Client: The target is a rhodanese domain protein, with this sequence: MHRRQMLGLMALAGLAVATPAAWVGATPANLTQESPSGATLAADKATLLVDIRSPEEWQETGVVEGALLVTYTDADSFLQAVRPHLAPGQKLALICRSGRRSGIASSEVAPLVDMQVVDVAGGMQRLLAEGYAPVAPTAAQGCPSC

The starting minibinder is: SDDEKAERLFKQLDKINKRLLKLAKKAQFAYAMMEFTKNMSSVYKHYAKKFNKTMRKIKKAQKKKAKVTKKILKIP

Consultant: All structures and outcomes here are model predictions, and experiments might show something different.

Client: The first step changes the binder by Tyr31Gln + Phe36Leu + Thr69Ser. Tyr31 grazes target Leu12, Ala13 and Leu15, Phe36 has no steady contact, and Thr69 packs against target Ile104. What happens?

Consultant: The combination is predicted to stabilize the complex and becomes the template. The binder shifts, with Gln31 brushing target Trp23, Ser69 brushing target Ile104 and Glu108, and Leu36 still free. These light contacts don't explain the gain, and no single change can be credited.

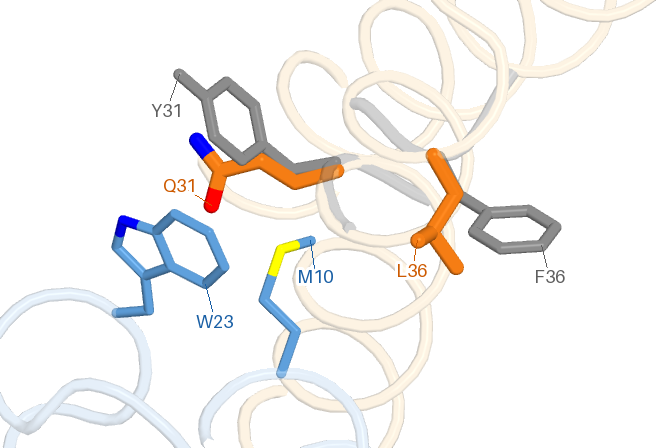
Tyr31Gln + Phe36Leu near target Met10 and Trp23, with old side chains gray, new ones orange and target residues blue. Dashes in these pictures mark polar contacts in a single prediction; the text goes by what most predictions agree on, which may be fewer bonds.

Client: What about Phe10Met + Ile75Thr? Phe10, in the first helix, rests on target Arg100 and Ile104. Ile75, in the tail, makes a backbone hydrogen bond to target Arg101.

Consultant: This ranks higher and is carried forward. Met10 keeps the Arg100 contact, Thr75 only grazes Arg101, and binder Ser69 settles against Ile104. Flexible methionine may fit along the arginine more easily than a rigid ring, though either change could be responsible.

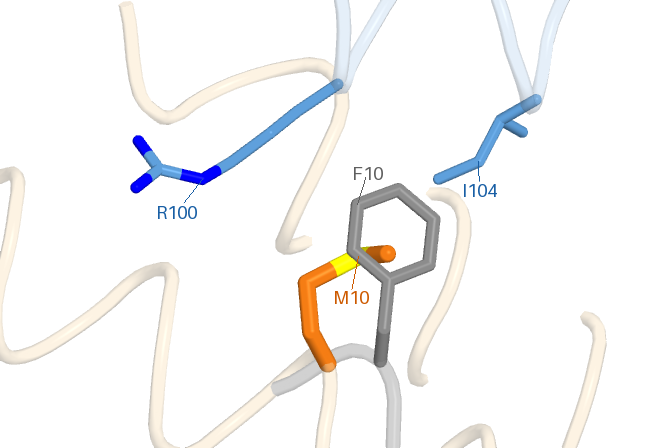
Phe10Met with target Arg100 and Ile104.

Client: And Lys65Met + Ser69Glu, in the second helix? Lys65 skims target Val24 and Gly25, while Ser69 sits against target Ile104.

Consultant: The predicted effect is strongly negative, so the template stays. In a shifted pose, Met65 grazes target Arg4 and Gln5. Glu69 keeps Ile104 and forms a salt bridge with Arg4, but lies near target Glu108. Binder Ala27 and Met55 lose target Trp23. Repulsion between the glutamates and the lost packing may both contribute.

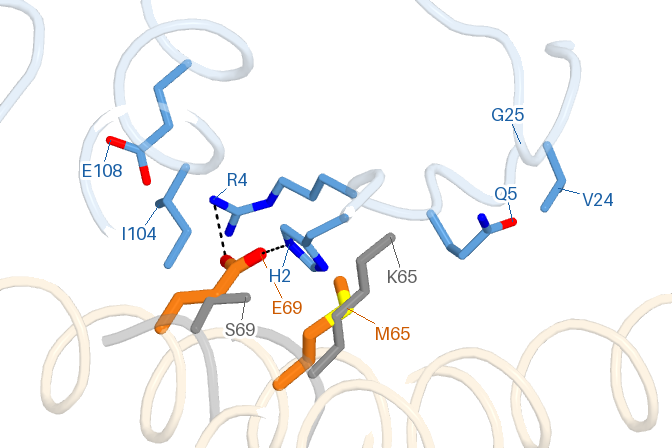
Lys65Met + Ser69Glu with target Arg4, Gln5, Val24, Gly25, Ile104 and Glu108.

Client: How does Met34Gln + Lys45Met fare? Neither original residue holds a steady target contact.

Consultant: It ranks lower and is dropped. The replacements make no steady contact either, although the pose moves and binder Ala24 picks up target Val24. The contacts leave this loss unexplained.

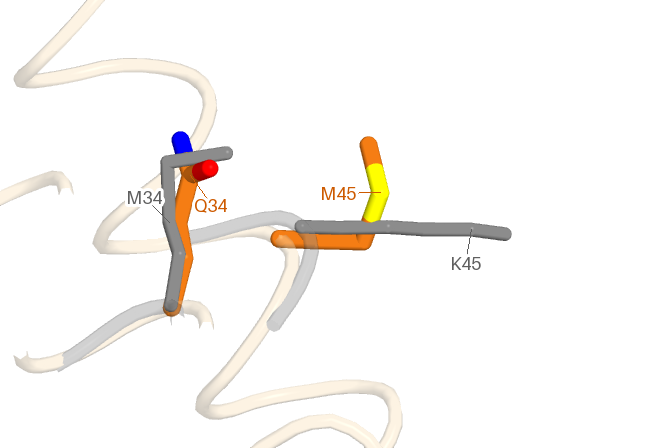
Met34Gln + Lys45Met, with no target residue close enough to draw.

Client: Ala27, in the first helix, lies against target Trp23. What does Ala27Asp do?

Consultant: The binder is far less likely to bind, by the model, and we keep the alanine. No reliable pose emerges, so there are no new contacts to describe. Pressing a carboxylate against the tryptophan ring would probably strip it of water without supplying a compensating charge.

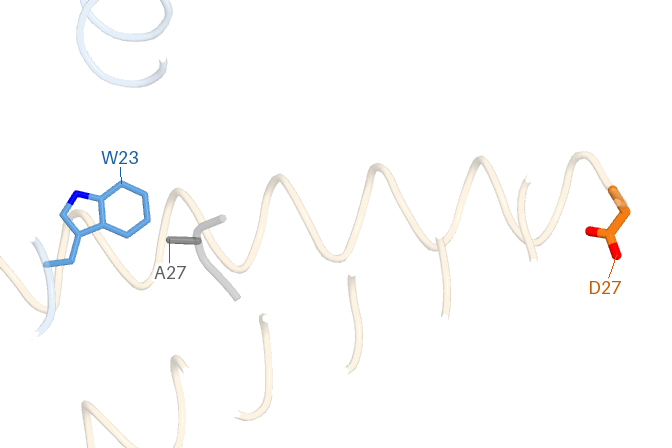
Ala27Asp overlaid on the template's pose beside target Trp23.

Client: Next is Leu21Met + Ser69Phe. Leu21 lightly touches target Val24, and Ser69 lies against target Ile104.

Consultant: The pair is computed to be unfavorable and is set aside. Yet Met21 packs against Val24, and Phe69 against both Ile104 and target Glu108. A bulky ring may suit this partly charged spot poorly, but its effect can't be separated from the methionine's.

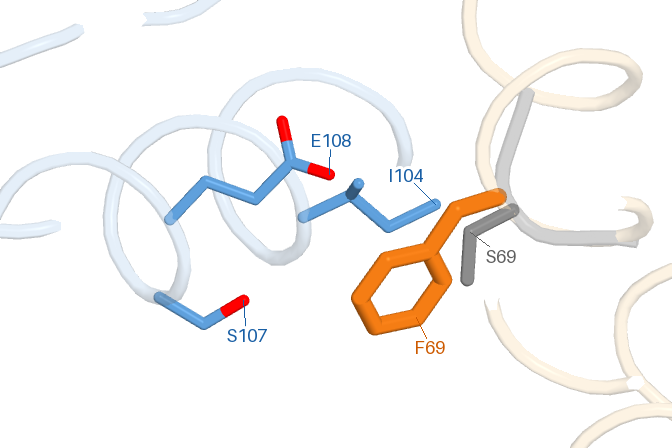
Ser69Phe with target Ile104, Ser107 and Glu108.

Client: What of Met10Arg + Glu35Arg? Met10 leans on target Arg100, and Glu35 has no lasting contact.

Consultant: This is predicted to destabilize the complex greatly, so the template stands. Neither new arginine finds a steady partner. The binder shifts, bringing its Ala24 onto target Val24 and its Ile72 onto Arg100. Arg10 plausibly trades useful packing for repulsion from Arg100, though Arg35 may share the blame.

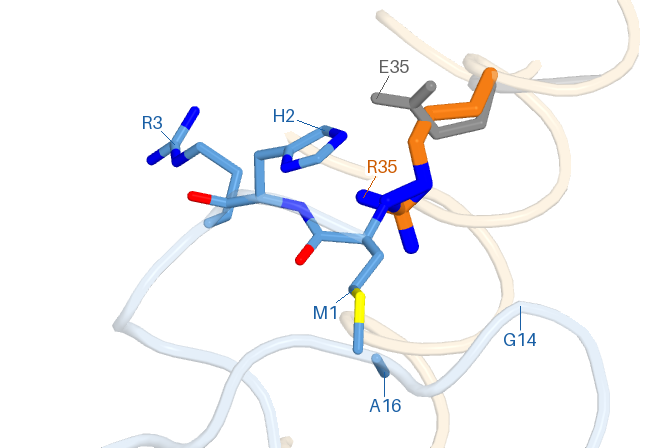
Glu35Arg with target Met1, His2, Arg3, Gly14 and Ala16.

Client: And Ala27Gly + Gln31Asn + Lys45Arg? Ala27 packs against target Trp23, Gln31 brushes it, and Lys45 has no steady partner.

Consultant: The ranking hardly moves, and the template is unchanged. In the altered pose, Gly27 and binder Phe51 lose Trp23, Asn31 meets target Ala11, and Arg45 stays free. Position 27 seems to tolerate losing its side chain, at least in this combination, better than gaining an acidic one.

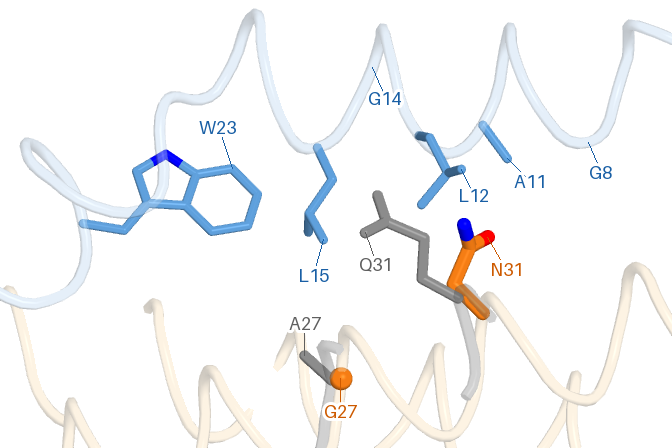
Ala27Gly + Gln31Asn with target Ala11, Leu15, Trp23 and their neighbors.

Client: Phe51, in the second helix, also rests on target Trp23. How about Phe51Trp?

Consultant: The predicted effect is about neutral, so Phe51 remains. Trp51 has no steady contact, and the binder moves: its Ala24 and Ala27 leave Trp23, and Ala24 meets target Val24. The larger ring may simply favor another, comparable arrangement.

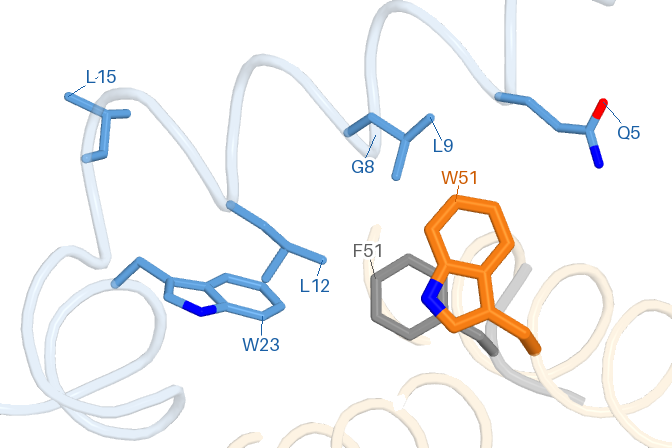
Phe51Trp with target Leu12, Leu15, Trp23 and nearby residues.

Client: Then Leu21Ala + Glu35Ala + Gln62Asn? Leu21 skims target Val24, Glu35 is free, and Gln62 hydrogen-bonds to the backbone of target Trp23.

Consultant: It ranks about level and isn't adopted. Neither new alanine holds a contact, the shorter Asn62 only grazes Trp23, and binder Ala24 moves from Trp23 to Val24. That hydrogen bond appears dispensable in this setting.

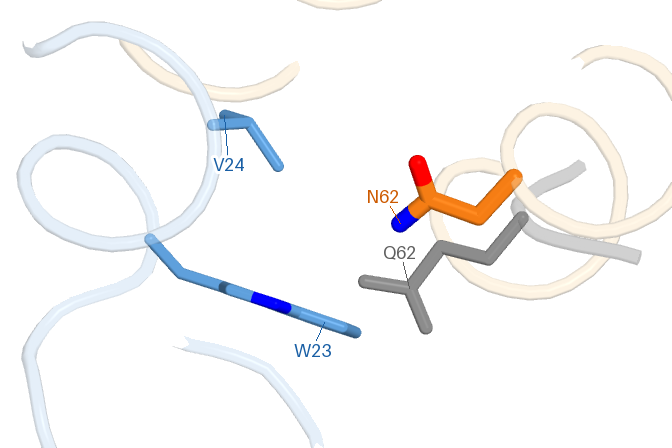
Gln62Asn with target Trp23 and Val24.

Client: Ala6, early in the first helix, packs against target Arg100. What follows from Ala6Gly?

Consultant: The change is computed to be favorable, giving a new template. Gly6 only brushes Arg100, while binder Ile72 now packs against it. Glycine usually costs helix stability, but removing the methyl group may let the arginine settle against the isoleucine.

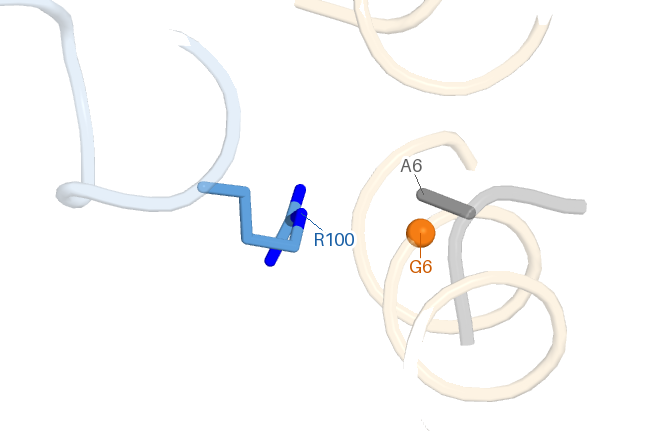
Ala6Gly beside target Arg100.

Client: What about Lys38Pro? Lys38 sits in the loop between the helices, without a steady target contact.

Consultant: The binder is about as likely to bind, by the model, and Lys38 stays. Pro38 makes no contact either, and the loop apparently accommodates its rigidity.

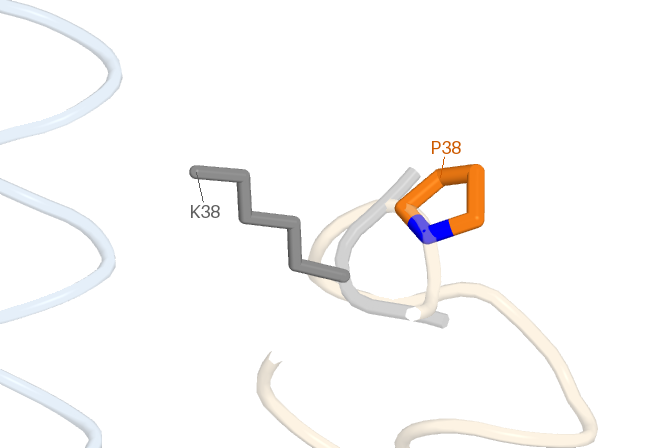
Lys38Pro, with no target residue within drawing range.

Client: And Met40Glu? Met40 is in the same loop, also without a partner on the target.

Consultant: The ranking is essentially the same, so the template holds. Glu40 finds no partner, and its charge probably just faces water.

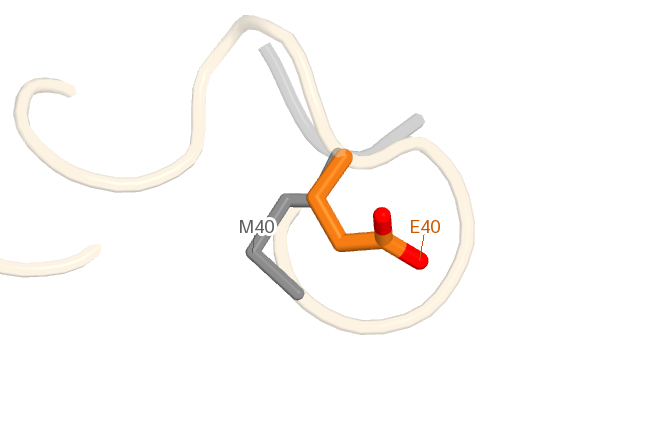
Met40Glu, with no target residue near enough to show.

Client: Glu7 lightly touches target Arg100. What does Glu7Asp do?

Consultant: It is computed to be roughly neutral and isn't kept. Asp7 does form a salt bridge with Arg100, but exposed ion pairs often gain little over contact with water, and binder Asp3 already pairs with that arginine.

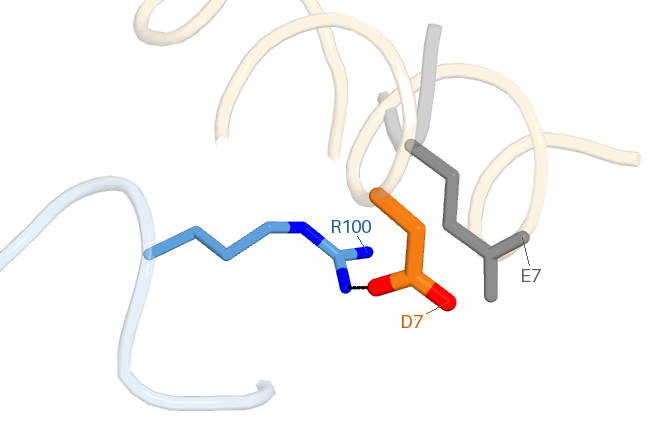
Glu7Asp beside target Arg100.

Client: How about Lys5Ile + Asn17Glu? Both positions are in the first helix and lack steady target contacts.

Consultant: Predicted stability barely changes, and we retain the template. Both replacements also stay off the target, which likely explains why.

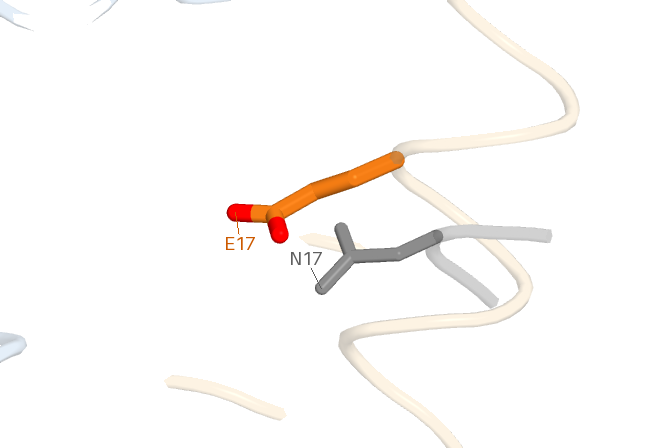
Asn17Glu, with no target residue close enough to appear.

Client: Ile72, late in the second helix, packs against target Arg100 and Ile104. What happens with Ile72His?

Consultant: It ranks far lower and is discarded. His72 keeps both contacts and adds hydrogen bonding to Arg100, while binder Thr75 also engages Arg100 and binder Leu13 meets Ile104. However, binder Asp3 loses its salt bridge to Arg100, and binder Gln28 its hydrogen bond to target Thr19. A polar ring probably suits this greasy spot less well than isoleucine and disturbs the surrounding fit.

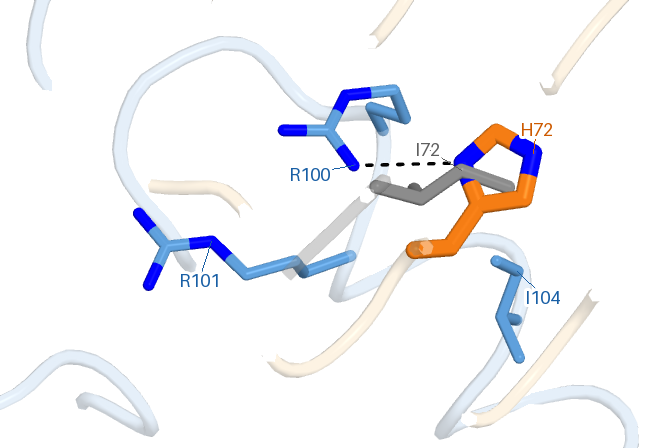
Ile72His with target Arg100, Arg101 and Ile104.

Client: And Leu20Gln + Ile58Gln? These residues, on separate helices, both graze target Trp23.

Consultant: The predicted effect is sharply negative, and the template is retained. Gln20 packs against target Val24 and Gln58 against Trp23, but binder Gln28 and Gln62 lose their hydrogen bonds to target Thr19 and the target Ala22 backbone. Polar amides may fit this hydrophobic patch poorly, or weaken the packing between the binder's helices.

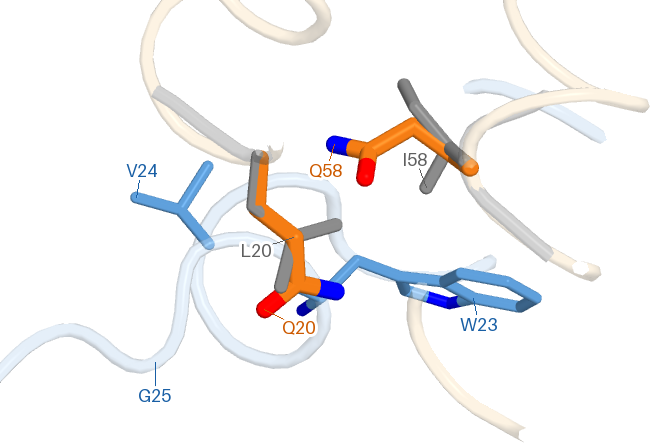
Leu20Gln + Ile58Gln with target Trp23, Val24 and Gly25.

Client: Which design comes out best overall?

Consultant: The one carrying Ala6Gly + Phe10Met + Tyr31Gln + Phe36Leu + Thr69Ser + Ile75Thr. It ranks far higher than the start and has a confidently predicted interface. Its sequence is: SDDEKGERLMKQLDKINKRLLKLAKKAQFAQAMMELTKNMSSVYKHYAKKFNKTMRKIKKAQKKKAKVSKKILKTP

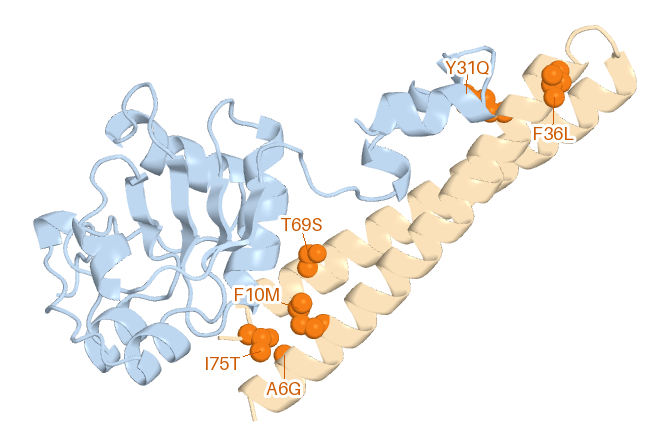
The final complex, with the target pale blue, the binder pale orange and side chains that differ from the start as orange spheres.

Client: So what does this target want from a binder?

Consultant: The predictions favor covering two patches. In the first, binder Ala24, Ala27, Phe51 and Met55 surround target Trp23, and binder Leu21 meets target Val24. Nonpolar side chains suit this patch, with a small one at position 27. At its edge, binder Gln28 hydrogen-bonds to target Thr19 and the target Leu15 backbone, and binder Gln62 to the target Ala22 backbone.

In the second, binder Met10 and Ile72 supply nonpolar packing against target Arg100, with Gly6 apparently making room. Binder Ile72 and Leu73 cover target Ile104, and Leu73 also reaches target Tyr72 and Arg101. The binder's acidic Asp3 and the backbone of its Pro76 engage target Arg97 and Arg100.

The clearest binder changes to avoid are aspartate at 27 and histidine at 72. Arginine at 10, glutamate or phenylalanine at 69, and glutamines at 20 and 58 are also suspect, though they appear only in combinations. An added salt bridge or hydrogen bond doesn't by itself improve predicted binding, so preserve the nonpolar fit first.